# A nanobody against cold-shock protein

Target, cold-shock protein: METGTVKWFSPAEGYGFVEPDNGEDDVFLHHSEVPDEDLEEGDRLEFEVEETEKGLNATNIQPITGQPEW

Starting nanobody, numbered sequentially along its chain: QLQLVESGGGLVQAGGSLRLSCTASGSVSYMGWFRQGPGKEREFVASIEWSRGYTYYADSVKGRFTISRDNAKNTLYLQMNSLKSEDTAVYYCAALVRTPGGTLERHWGKGTRVTVSS

The predicted pose of the binder on its target:
Amino acid sequence: METGTVKWFSPAEGYGFVEPDNGEDDVFLHHSEVPDEDLEEGDRLEFEVEETEKGLNATNIQPITGQPEW
Amino acid sequence: QLQLVESGGGLVQAGGSLRLSCTASGSVSYMGWFRQGPGKEREFVASIEWSRGYTYYADSVKGRFTISRDNAKNTLYLQMNSLKSEDTAVYYCAALVRTPGGTLERHWGKGTRVTVSS
């Protein structure tokens, strides 16, 4: 599992990128890997990285600070 | 006024399972479960963001408890497996509702008692 910050996400295009905290290359985000397409620049994510022929893809995506205080 | 009605509590042997339910009378932004054991403060168990379905768990219940929802019934569930004596508590349904002023208002149910015997 890695952590990172959403660099950008386009609901219209259905994809975006997350910048990993460890300094590795940006990782591709596809709308199919999240419950909806609500990601925004600056969102903090936990994810796994899958290497494909097109590059690095994020999988098992979870928000790090997704809930408000109760 | 939002109403939360819990059910499903009871007495269960250690290692057993129970499923809690909570029905909300109106729209919610989040729903979740908290619990209060004997002589303890109320603690977070699990929650779900209603619109997107993202789930959150306390470390003590990960892998054993599963929170879920049924949008059509406006109902929250907590499936509790591999129950231990330390899970004995009153379990409270909770919800966060966005007010017209834009803040989140917290609502509590009355609670449902879960007793795990050895």

All structures and outcomes described here were computed predictions, and none was checked by experiment.

## Around the target's terminal W70

Introduced into the starting design, which served as the first reference, G32->I produced a predicted loss in binding. The binder's G32 had only grazed the target's W70, and the mutant could not be placed reliably. A branched side chain may have intruded on space that the tryptophan needed.

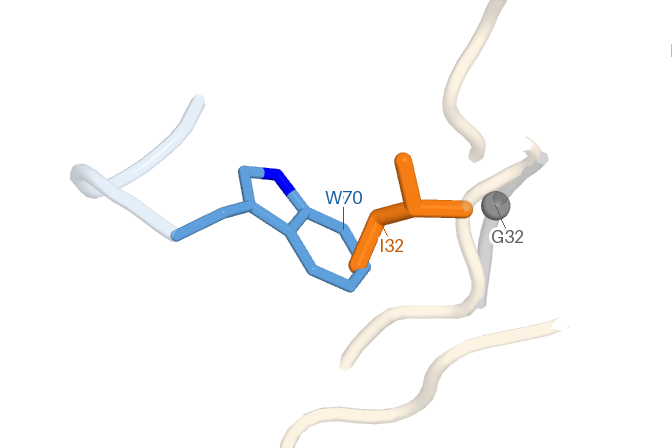
G32->I beside the target's W70, with the old residue in gray, the new side chain in orange and the target in blue. Throughout, dashed lines are the polar contacts of just the one model drawn; the discussion ignores those that don't recur across predictions.

Following A94->G and T103->S, the complex showed roughly unchanged predicted binding, and the reference was kept. The binder's A94 had rested against the target's W70, while T103 had no lasting partner. Each mutation removed only a methyl group, but the resulting pose was uncertain, so the apparent tolerance deserved caution.

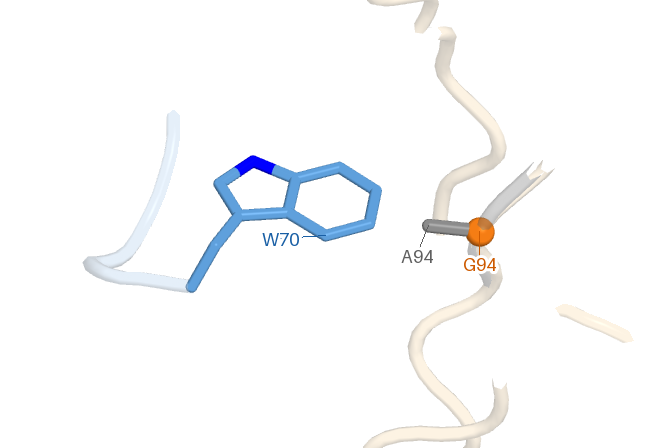
A94->G beside the target's W70.

After S47->D and R106->Y, the binder was expected to bind more loosely. Its S47 had hydrogen-bonded to the target's Q67 and its R106 to the backbone of W70, and both had touched that tryptophan. No dependable pose emerged. A more negative binder plausibly suited this acidic target poorly, although neither mutation could be blamed individually.

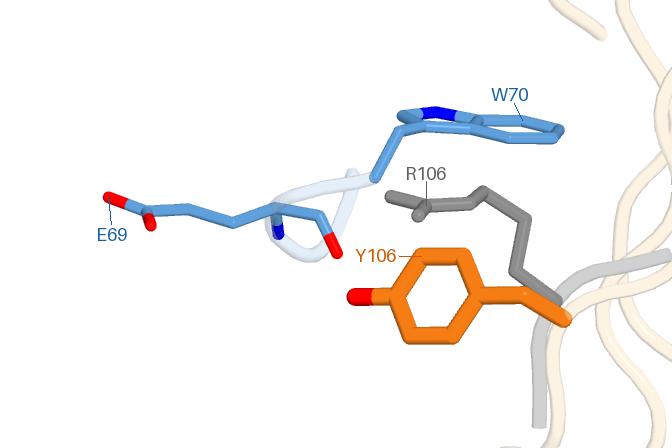
R106->Y with the target's E69 and W70.

The mutation modeled next was A94->F, and it appeared to impair binding. The binder's alanine already reached the target's W70, so a phenyl ring probably overfilled the site. The variant had no trustworthy pose to confirm this.

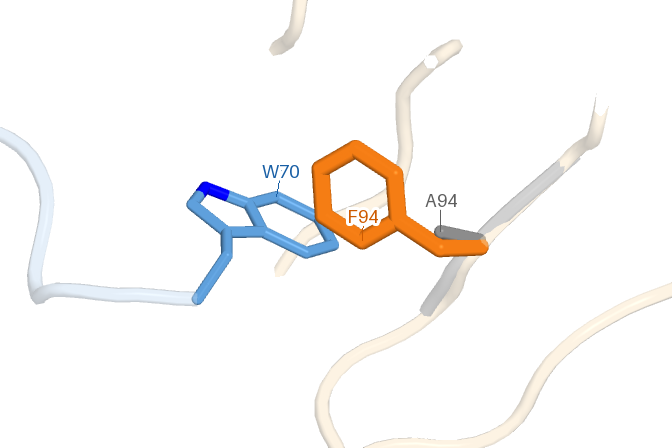
A94->F beside the target's W70.

Introduced alone into the reference, A94->G produced no net change in predicted binding and was not retained. Glycine kept only a glancing contact with the target's W70. Taken with the phenylalanine trial, this suggested that leaving room at binder position 94 mattered more than the alanine's contact.

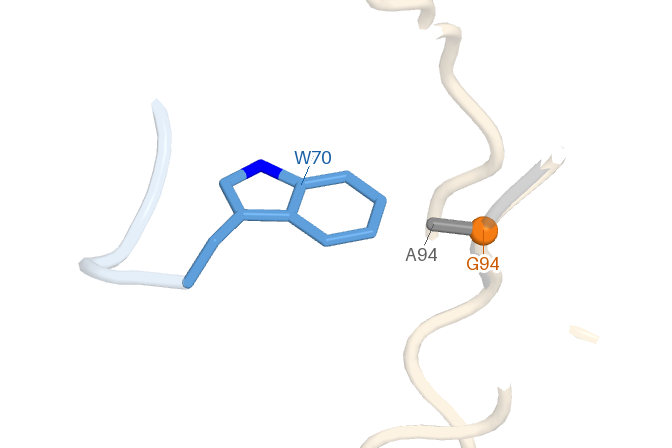
The single mutation A94->G with the target's W70.

## Along the target's G66–W70 tail and beyond

Following Y30->F, the complex showed essentially unchanged computed binding, and tyrosine stayed in the reference. The binder lost a hydrogen bond to the backbone of the target's G66, but its ring still lay against Q67, P68 and W70. Aromatic rings pair well with proline and tryptophan, and here the ring seemed to matter more than its hydroxyl.

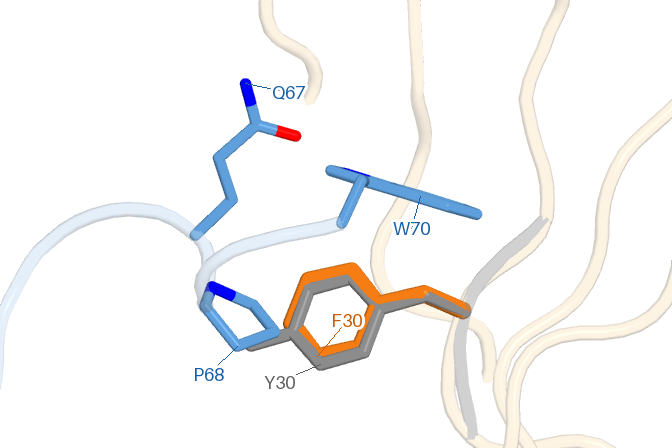
Y30->F with the target's Q67, P68 and W70.

After Y30->S and M31->Y, the binder was predicted to hold the target less tightly. Serine removed the ring that had met the target's tail, while tyrosine added bulk where the binder's M31 had just brushed W70. Either could have been responsible, and the new arrangement was unresolved.

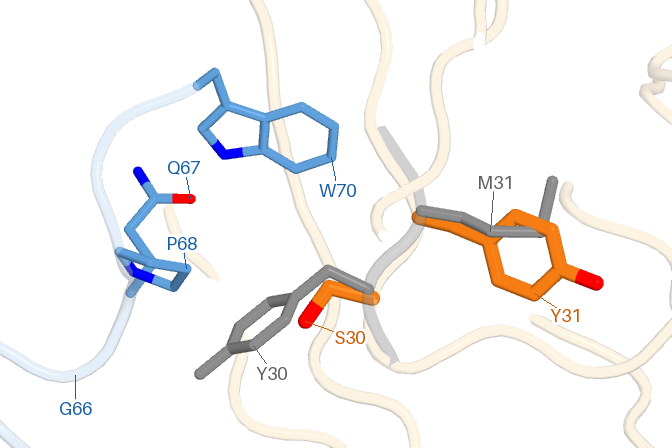
Y30->S and M31->Y with the target's G66, Q67, P68 and W70.

Modeled on the same reference, Y54->F appeared to leave binding unaffected and was not carried forward. Neither ring at this binder position made a persistent contact with the target. The pose shifted, for reasons the contacts did not reveal.

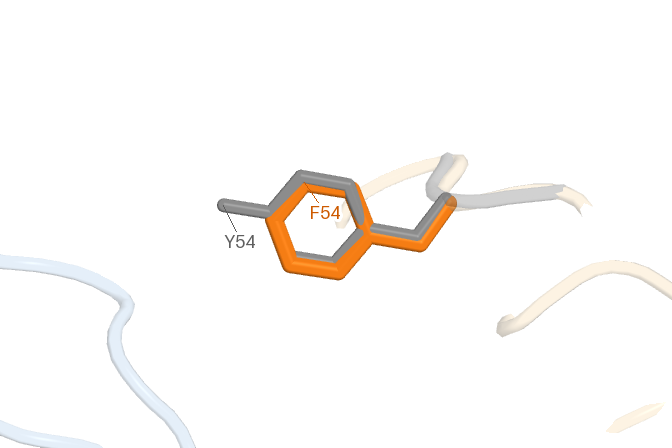
Y54->F, with no target residue near enough to be drawn.

Introduced together, G32->L and A95->F produced a loss in predicted binding. Both original binder residues had been marginally in contact with the target's W70, and their larger replacements gave no settled pose. Crowding would fit the earlier result with isoleucine at position 32, though this trial could not separate the two mutations.

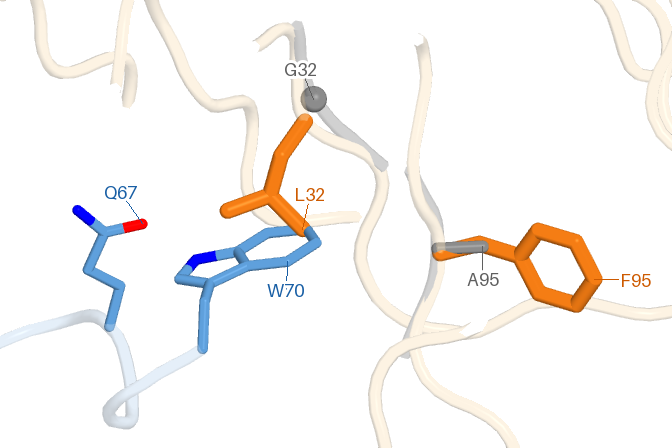
G32->L and A95->F with the target's Q67 and W70.

Following Y30->F and S47->R, the modeled complex showed impaired binding. Its geometry was uncertain, leaving the fate of the binder's contacts with the target's tail unknown. Because Y30->F alone had been tolerated, suspicion fell on the long arginine, which replaced a compact serine next to the target's Q67 and W70.

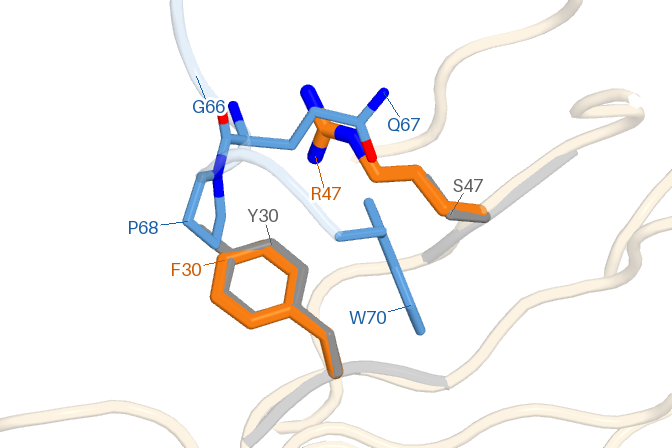
Y30->F and S47->R with the target's G66, Q67, P68 and W70.

## The target's strands and the loop at E41

After E49->L, the binder was predicted to bind far more tightly, and this variant became the reference. Its E49 had made no stable contact, whereas L49 settled against the target's G42. The binder's Y30 also gained contact with G42 and a hydrogen bond to its backbone, while S29 formed a hydrogen bond to the target's E41.

Glycine leaves the backbone exposed for a nonpolar side chain to cover. Since the target's G42 lay between E41 and D43, removing a glutamate probably also relieved charge repulsion, letting neighboring binder residues engage.

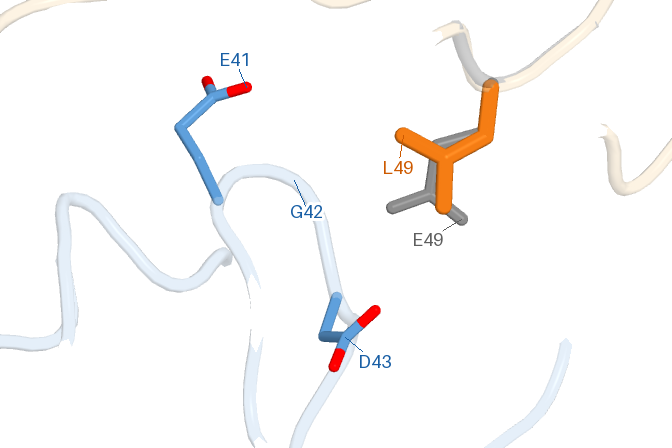
E49->L with the target's E41, G42 and D43.

The mutations modeled on this new reference were S29->I and R98->F, and they appeared to enhance binding. Both were carried forward with L49. The binder's I29 leaned on the target's E41 in place of the serine's hydrogen bond. Its R98 had formed salt bridges with the target's E19 and E41, hydrogen-bonded to the V6 backbone and touched K7; F98 instead spread across T5, V6, K7 and E19. The binder's R52 also gained contact with the target's D43.

Exposed polar bonds compete with water, so covering the carbon-rich parts of these target residues may have been worth more. The gain could be assigned only to the pair.

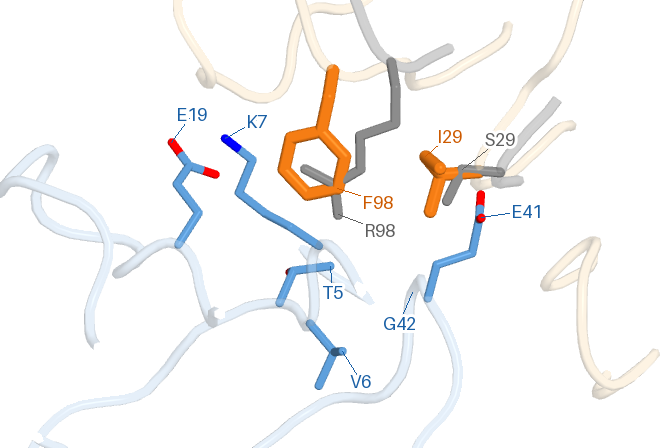
R98->F and S29->I with the target's T5, V6, K7, E19, E41 and G42.

Introduced into that reference, F98->L and T103->S produced a predicted loss in binding. The binder's L98 reached only the target's T5, and position 103 exchanged a faint contact with E19 for one with D21. The binder's I29 and Y30 left the target's E41 and G42 for R44, while its S51 gained a hydrogen bond to the G42 backbone as Y30 lost one. Reduced coverage of the strands was a plausible cause, but the leucine's effect was not isolated.

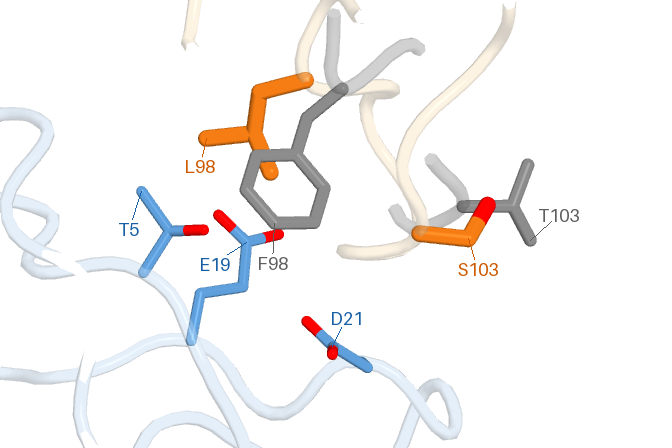
F98->L and T103->S with the target's T5, E19 and D21.

## Across the tail and the strands

Following Y30->V, the complex showed weaker predicted binding. The binder's tyrosine had spanned the target's G42, Q67, P68 and W70, hydrogen-bonding to the G42 backbone; valine kept only P68 and W70. Elsewhere in the binder, L49 moved from the target's G42 to R44, F44 parted from Q67, and S51 lost a hydrogen bond to the E41 backbone. New contacts from I29 and Y54 to the target's G42 and T65, respectively, apparently did not compensate. Valine seemed too short to bridge tail and strand.

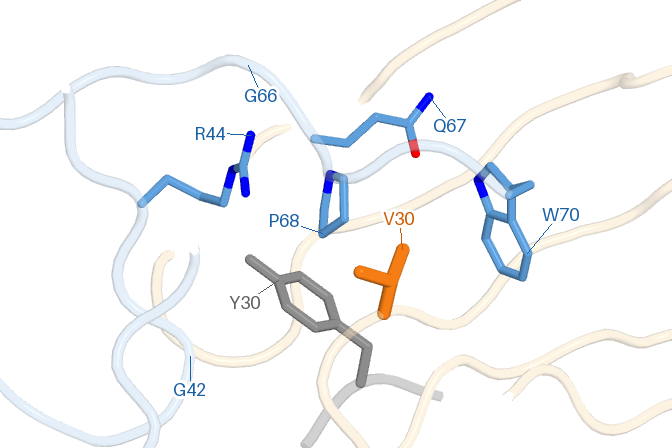
Y30->V with the target's G42, R44, G66, Q67, P68 and W70.

After F98->Y, the binder was expected to bind more loosely. The tyrosine stayed against the target's K7 and E19 but lost T5 and V6, although the backbone of the binder's G102 gained a hydrogen bond to K7. The added hydroxyl, needing both room and a polar partner, may have displaced the ring.

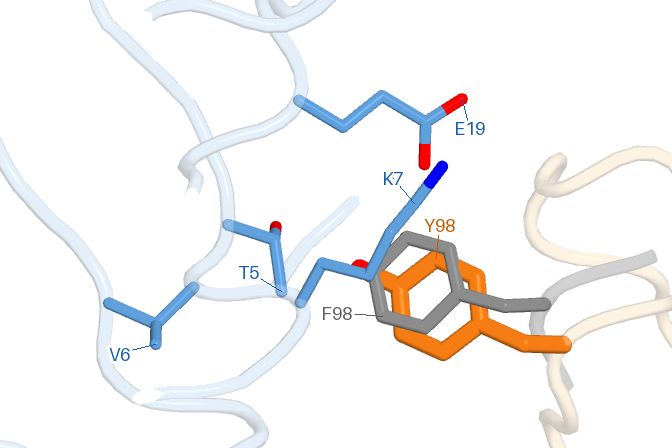
F98->Y with the target's T5, V6, K7 and E19.

Modeled on its own, S47->R appeared to impair binding severely. Arginine preserved the hydrogen bond to the target's Q67 and lay against both Q67 and W70. However, the binder's F44 lost Q67, and its Y56 lost both its contact with the target's G66 and its hydrogen bond to that backbone. The larger residue seemed to make its own contacts at the expense of its neighbors.

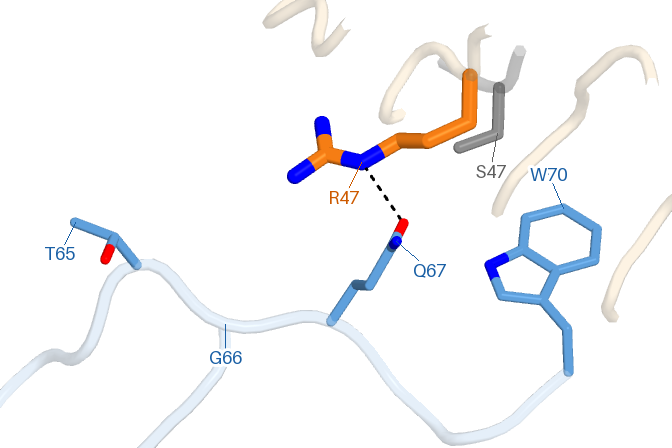
S47->R with the target's T65, G66, Q67 and W70.

Introduced into the reference, I29->S and F98->L produced a large loss in predicted binding. The binder's S29 touched the target's E41 and regained its hydrogen bond, while L98 met K7 and E41 but gave up T5, V6 and E19. Leucine again covered less of the strands than phenylalanine. The steeper loss than with F98->L and T103->S hinted that I29 also contributed, without proving it.

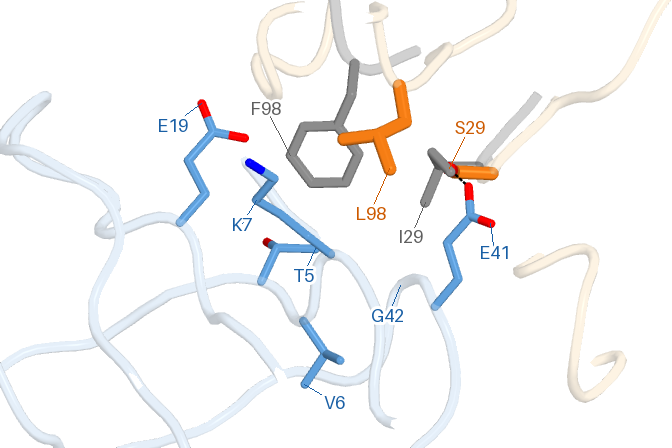
F98->L and I29->S with the target's T5, V6, K7, E19, E41 and G42.

## The interface as a whole

The best design carried S29->I, E49->L and R98->F. Its interface was modeled with confidence, and its predicted binding was far better than that of the starting nanobody.

Final nanobody: QLQLVESGGGLVQAGGSLRLSCTASGSVIYMGWFRQGPGKEREFVASILWSRGYTYYADSVKGRFTISRDNAKNTLYLQMNSLKSEDTAVYYCAALVFTPGGTLERHWGKGTRVTVSS

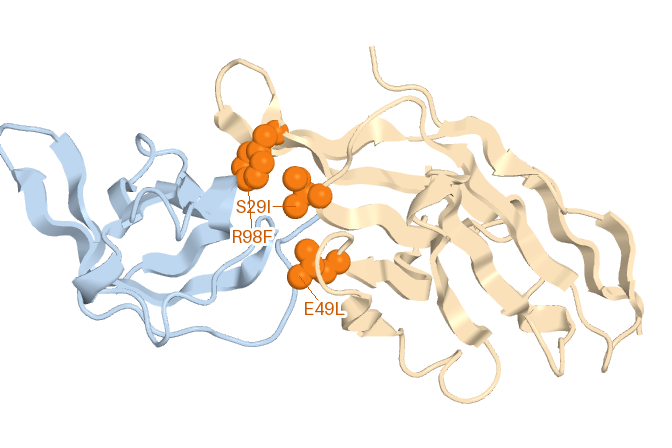
The final complex, with the target in pale blue, the binder in pale orange and the side chains that differ from the start as orange spheres.

The predictions favored a binder that cradled the target's tail while reaching onto its strands. The binder's F34, A94, L96 and R106 surrounded the target's W70, its L96 and L104 met P68, and its F44, S47 and Y56 held the G66–Q67 segment. Its S51 and R52 supplied polar contacts in the target's acidic D38–D43 stretch. Several of these positions were never varied, so their roles rested on modeled contacts alone.

Among the binder positions tested, the predictions favored leucine over glutamate at 49, facing the target's G42, and phenylalanine at 98, across T5, V6, K7 and E19, accompanied by isoleucine at 29. They also favored an aromatic residue at 30, where the hydroxyl was dispensable at the start but was not retested once it bonded to the target's G42.

The predictions argued against leucine or tyrosine at binder position 98, short side chains at 30, bulk at 32 or 94, and arginine at 47. Near the target's Q67 and W70, they favored keeping positions 32, 47 and 94 small, probably because the tail needed that room.